User: The target is the catalytic domain of YqjB, a putative L,D-transpeptidase from Bacillus subtilis.

Target: PYVIVNKRTNELAVILDNKVEGVYSVATGKTDDLTPEGEFSVTVKAENPYYRKKNIEGGSPDNPLGARWIGFDAKGTDGRIYGIHGTNREESVGKFVSNGCIRMHNDEVVHLFQTIPVGTRVLIT

Starting minibinder: GANYDFSSFTSFEEQAEAAEELKKEVLKRGKSPYARKLRSMPPEFQQGFVFLEMRKNKNAARLFLQ

The predicted pose of the binder on its target:
């Protein structure tokens, strides 16, 4: 099983046993270089993640990470810097607006979180 | 003959089958930058890469096979 992200079209697909489980709209980096390309692995997962940069509690409507955090090991990081996450700005999904992370609609990232375990491979192209 | 236009398919299964057929043809005879990128990735990701490109780009087949 793996996740694949296409930064040109802002789509994410979940592939299980060579079958497409789902396709989801995403937001990616404002510029091409912000969202890393390559093959990564999911290393951390968190429900209702705390937003440390501004000390915003998980579950708050002001929290920009939304409902879930699915971190991956891009650029030698440990899954706390780059990730797939929800949003408090649902209208931004589908646009090139993030600082590098991959945003999903909250209900869809909750489903993705339930579907993929730590160790799931992530290809970003 | 191959119909690579995803607008004529309604299920992910049909779209994935079309992507698999395009992938095979691209690996066989594609010479484009898209074909080179496809060949450079591990084989297990190739179908998914083609699938996502085809969903939003009706010219994907032409770009891959040129």
């Amino acid at each position: 099983p793996y996740v694949i992200v296409n930064k040109r079209t802002n789509e994410l697909a979940v592939i299980l046993d060579n079958k497409v489980e789902g396709v989801y709209s995403v937001a990616t980096g404002k510029t091409d270089d912000l969202t890393p390309e390559g093959e990564f692995s999911v290393t951390v997962k968190a429900e209702n993640p705390y937003y440390r940069k501004k000390n915003i509690e998980g579950g708050s409507p002001d929290n920009p990470l939304g409902a879930r955090w699915i971190g991956f090991d891009a650029k030698g990081t440990d899954g706390r810097i780059y990730g797939i996450h929800g949003t408090n700005r649902e209208e931004s999904v589908g646009k090139f607006v993030s600082n590098g992370c991959i945003r999903m609609h909250n209900d869809e990232v909750v489903h993705l979180f339930q579907t993929i375990p730590v160790g799931t491979r992530v290809l970003i192209t | 003959g191959a119909n690579y236009d995803f607008s004529s398919f309604t299920s992910f299964e049909e779209q994935a089958e079309a992507a698999e057929e395009l992938k095979k043809e691209v690996l066989k005879r594609g010479k484009s930058p898209y074909a080179r990128k496809l060949r450079s990735m591990p084989p297990e990701f190739q179908q998914g890469f083609v699938f996502l490109e085809m969903r939003k780009n009706k010219n994907a087949a032409r770009l891959f096979l040129q």

What is the site like?

Reply: It consists mostly of strands, with target Y2, I4, V20, V23 and L123 offering hydrophobic surface near charged R8, E11, E39 and R121. The binder docks mainly through helix 3. All structures and binding outcomes here are computed, not measured.

User: What about Y to Q at position 34, E to Q at 44 and F to L at 51?

Reply: Y34 has no steady contact, E44 salt-bridges target R121, and F51 meets target V20 and V23. The variant comes out slightly ahead in the prediction, becoming the parent sequence for subsequent substitutions. The bridge disappears and L51 only grazes the valines, while binder K37 gains a hydrogen bond to target T125. No single substitution can be credited.

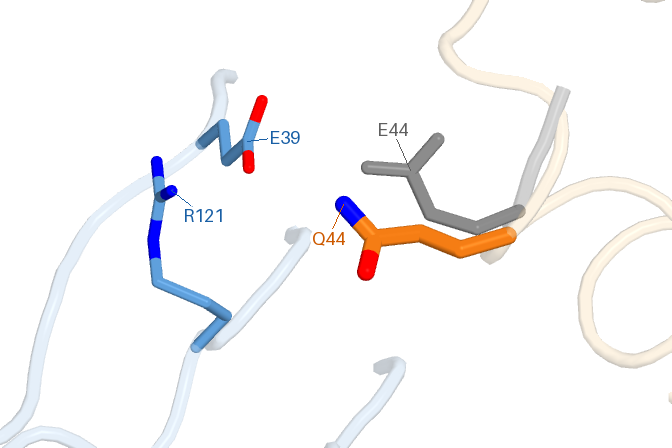
E to Q at 44 near target E39 and R121, with the old side chain gray, the new orange and the target blue. Each close-up shows one of several predicted models, with close polar atoms joined by dashes; some don't hold up in repeat predictions, and the text doesn't count them.

User: K to A at position 37 and F to R at 45?

Reply: K37 hydrogen-bonds to target T125; F45 nestles against target Y2, E39, R121 and L123. Predicted binding is greatly impaired, with no reliable docking. Arginine may be poorly tolerated in that partly hydrophobic spot.

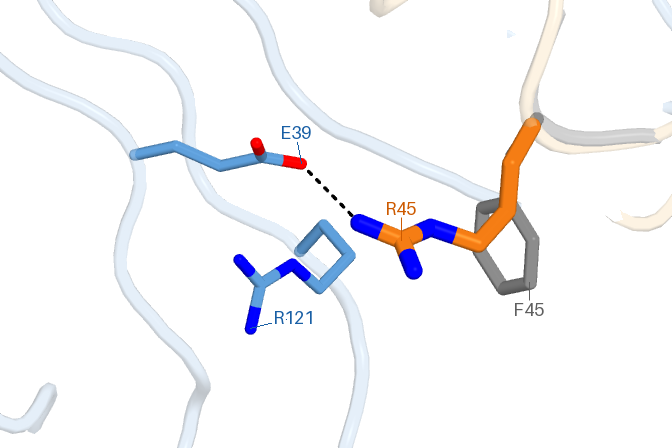
F to R at 45 near target E39 and R121, with the parent superimposed on the new pose.

User: F to L at position 12, Q to W at 44 and L to W at 52?

Reply: On the target, F12 covers V20, G22 and V23, Q44 has a backbone hydrogen bond with Y2, and L52 meets I4, N6, E11 and A13. This variant falls far behind in the prediction. Its placement is uncertain; perhaps tryptophan overfills the leucine's space.

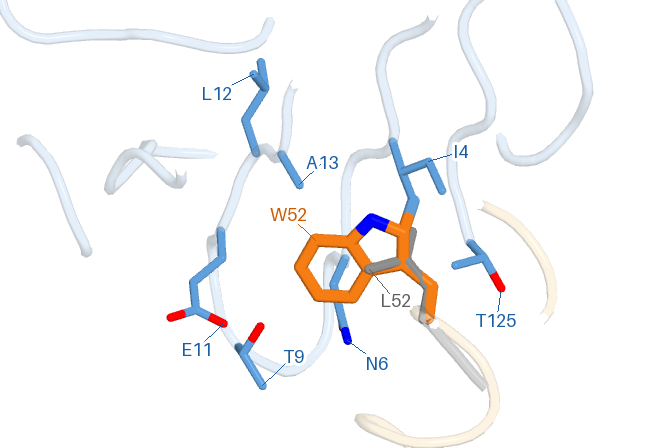
L to W at 52 near target I4, N6, E11 and A13, parent superimposed.

User: F to V at position 45 and Q to T at 47?

Reply: F45 occupies the patch around target Y2; Q47 brushes target N18. The prediction is about level. V45 keeps target Y2 and L123 and adds I4 and I15, suggesting a ring is dispensable.

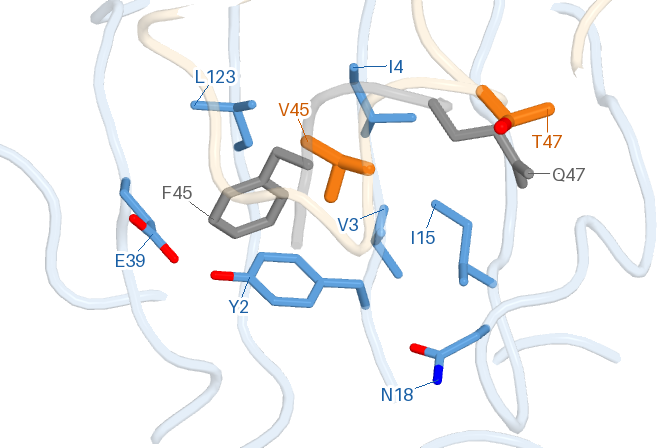
F to V at 45 and Q to T at 47, near target Y2, I4, N18 and L123.

User: F to W at position 12 and G to V at 48?

Reply: F12, in helix 1, lies across target V20, G22 and V23; G48 skims target Y2 and I4. The pair is predicted to impair binding. W12 keeps its partners and V48 reaches target I4 and I15, but binder L52 loses target I4 and N6, possibly through crowding.

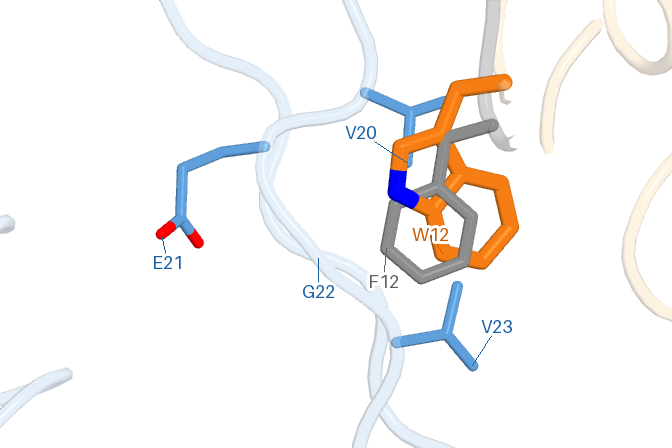
F to W at 12 beside target V20 through V23.

User: F to H at position 12 and F to Y at 45?

Reply: These rings cover the target's V23 and Y2 patches, respectively. Predicted binding hardly changes. Both replacements keep their partners, and Y45 hydrogen-bonds to target E39, so similarly sized rings seem acceptable.

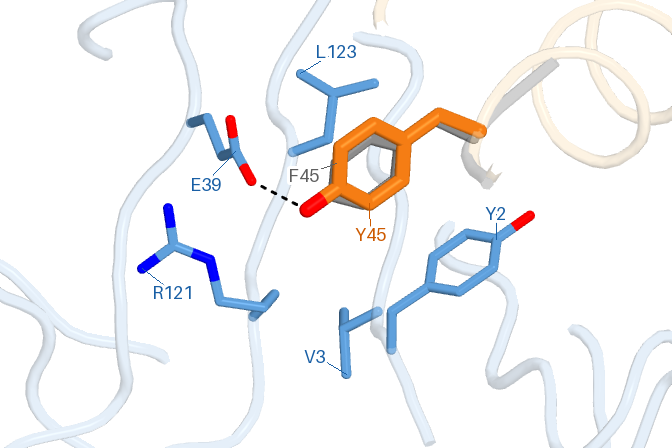
F to Y at 45 near target Y2, E39 and L123.

User: A to K at position 2 and G to A at 48?

Reply: A2, in a loop, lacks steady contacts; G48 just reaches target Y2 and I4. This variant comes out ahead in the prediction and becomes the parent sequence. K2 stays free, while A48 meets target I15. A helix-friendly methyl group may fit where valine is too bulky, though neither substitution appears alone.

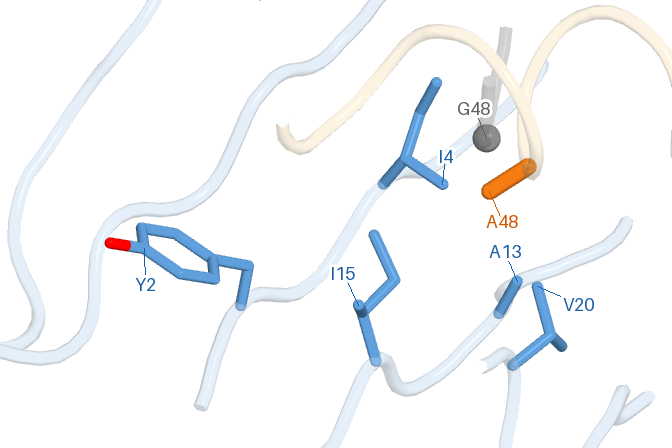
G to A at 48 near target Y2, I4 and I15.

User: Q to R at position 15 and R to K at 62?

Reply: Neither residue, in helices 1 and 4, steadily touches the target. The prediction puts this variant behind. The replacements make no contacts that explain it.

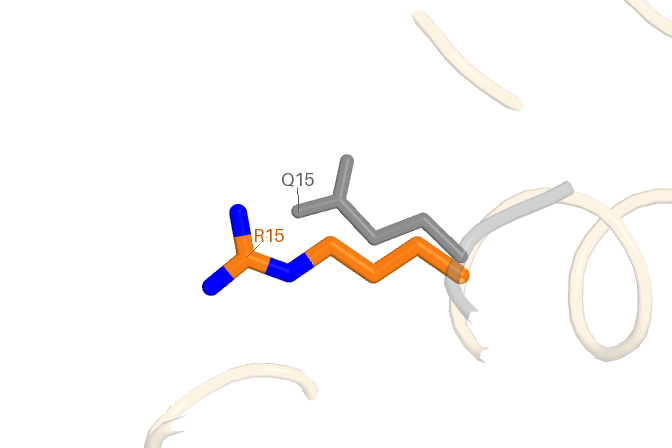
Q to R at 15, with no target residue nearby.

User: L to N at position 52 and R to K at 55?

Reply: L52 contacts target N6, E11, A13 and V23; R55 salt-bridges that E11 and leans on V23. Binding is predicted to suffer greatly, and no dependable pose emerges. Losing hydrophobic packing, arginine's reach or both could be responsible.

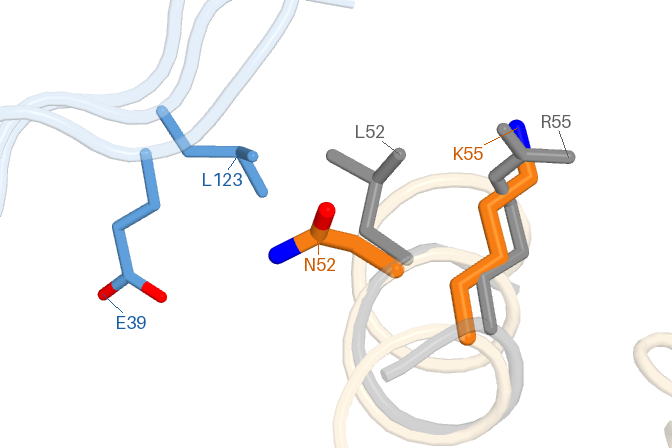
L to N at 52 and R to K at 55, with target E39 and L123, parent superimposed.

User: Q to M at position 47 and E to L at 53?

Reply: Q47 grazes target N18 and V20; E53 hydrogen-bonds to target N6 and salt-bridges R8. The prediction is roughly a tie. L53 loses both bonds, while M47 settles against target V20, possibly compensating.

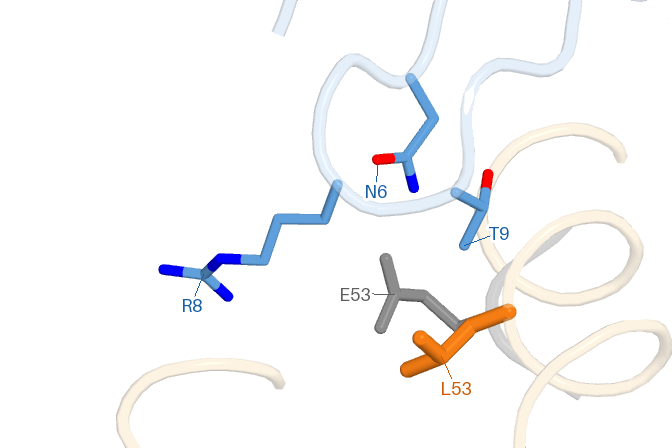
E to L at 53 near target N6, R8 and T9.

User: Q to A at position 44 and K to A at 56?

Reply: Q44 rests on target Y2, and K56 on target T9 and E11. Predicted binding holds steady. The alanines retain Y2 and T9, suggesting the longer side chains add little.

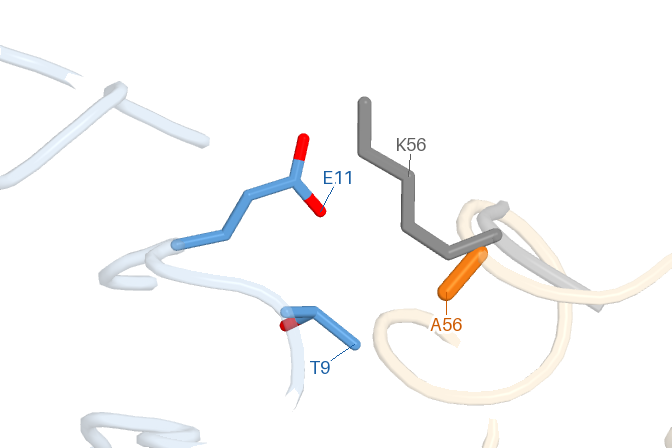
K to A at 56 beside target T9 and E11.

User: E to K at position 13 and Q to L at 34?

Reply: Neither has a lasting target contact. The variant comes out about even in the prediction. K13 stays free and L34 only brushes target R8, probably too peripheral to matter.

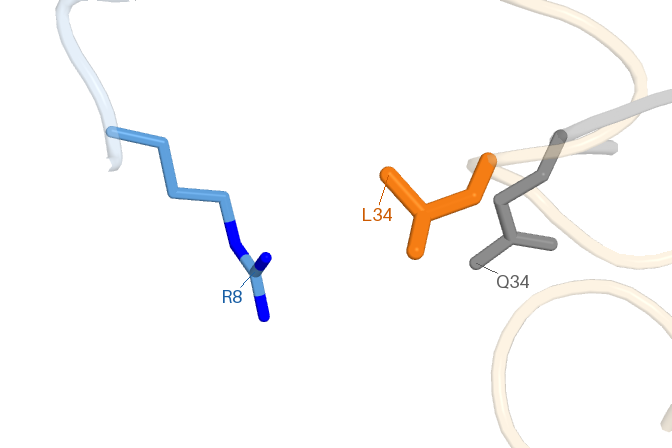
Q to L at 34 near target R8.

User: Q to D at position 44 and F to Y at 45?

Reply: Both touch target Y2, with F45 also reaching V3, I4, R121 and L123. The variant comes out behind in the prediction. D44 and Y45 gain hydrogen bonds to target Y2 and E39, respectively. Since tyrosine is tolerated in an earlier variant, aspartate, charged and a poor helix former, is the likelier cause.

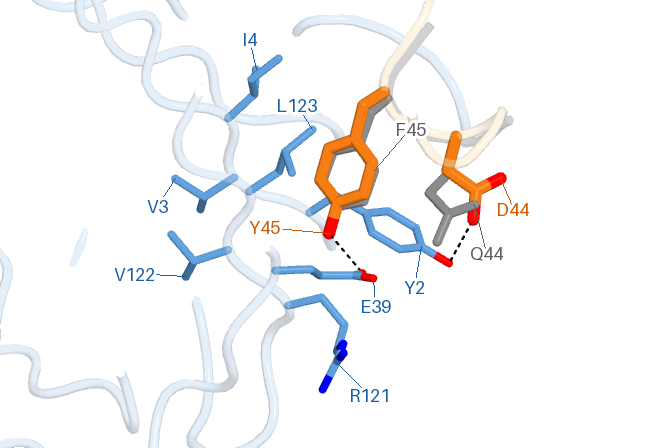
Q to D at 44 and F to Y at 45, near target Y2, E39 and R121.

User: F to E at position 45 and L to D at 52?

Reply: F45 covers the target's Y2 and L123 patch, and L52 its A13 and V23 patch. The substitutions are predicted to impair binding severely, leaving no trustworthy pose. Burying carboxylates against these surfaces is probably costly.

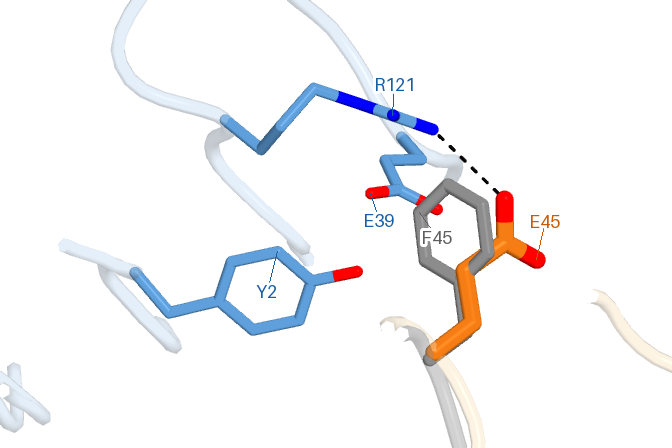
F to E at 45 near target Y2, E39 and R121, parent superimposed.

User: K to R at position 23 and Q to T at 47?

Reply: K23, in helix 1, has no steady partner; Q47 skims target N18 and V20. The pair is predicted to improve binding and joins the parent sequence. Neither replacement steadily touches the target, so contacts leave the gain unexplained.

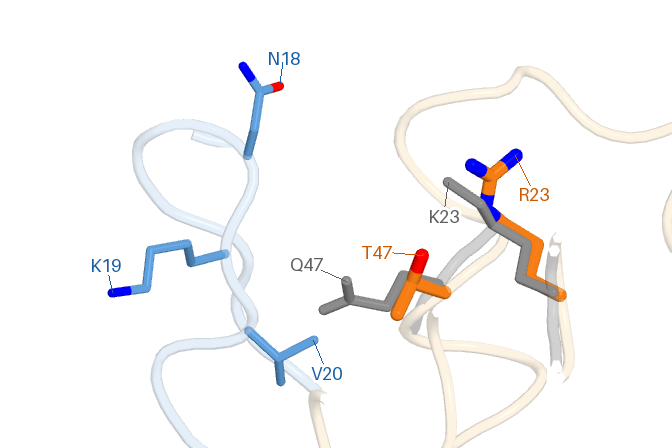
K to R at 23 and Q to T at 47, with target N18, K19 and V20.

User: S to K at position 8 and Q to R at 15?

Reply: Both lie off the interface. The prediction barely moves. Neither replacement engages the target, and this tolerance hints that arginine at 15 alone does not explain the earlier setback.

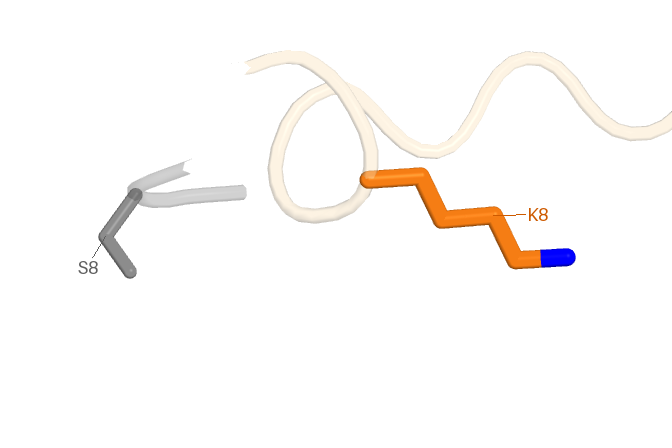
S to K at 8, parent superimposed, with no target residue nearby.

User: Y to I at position 4, T to D at 10 and Q to E at 44?

Reply: Loop residues Y4 and T10 lack steady contacts; Q44 meets target Y2. This variant falls behind in the prediction. Binder I4 gains target E11 and V23, and E44 keeps Y2. An acid at 44 may again be unfavorable, though its effect is not isolated.

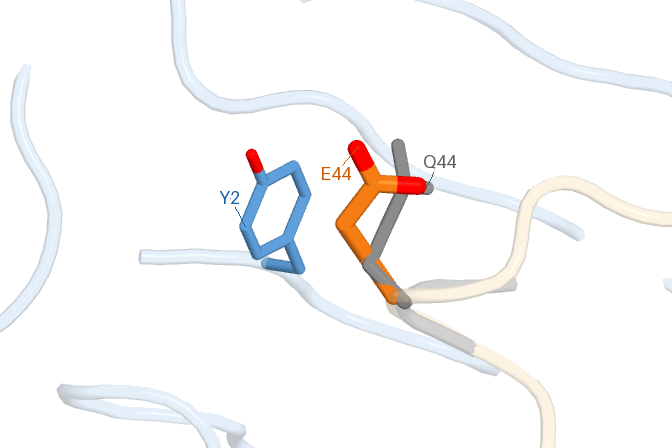
Q to E at 44 beside target Y2.

User: Which design leads overall?

Reply: The parent sequence carrying K2, R23, Q34, Q44, T47, A48 and L51 comes out far ahead of the start in the prediction, with a confidently modelled interface.

Final design: GKNYDFSSFTSFEEQAEAAEELRKEVLKRGKSPQARKLRSMPPQFQTAFVLLEMRKNKNAARLFLQ

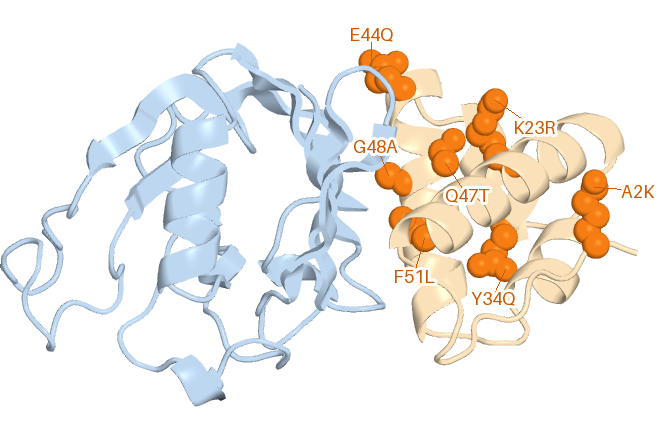
The final complex, target pale blue and binder pale orange, with substituted side chains as orange spheres.

User: What does this target want from a binder?

Reply: The predictions favor a helix with a hydrophobic face against the strands: phenylalanine, tyrosine or valine at 45 over target Y2 and L123, a small alanine at 48 against target I15, and leucine at 52 by target A13 and V23. A modest ring at 12 covers target V20 through V23. Binder R55 pairs with target E11, while the polar contacts of binder E53 and K56 appear replaceable.

They disfavor variants with charge at 45, acids at 44, polar or oversized residues at 52, or extra bulk at both 12 and 48. Because the substitutions come in groups, each preference remains an inference.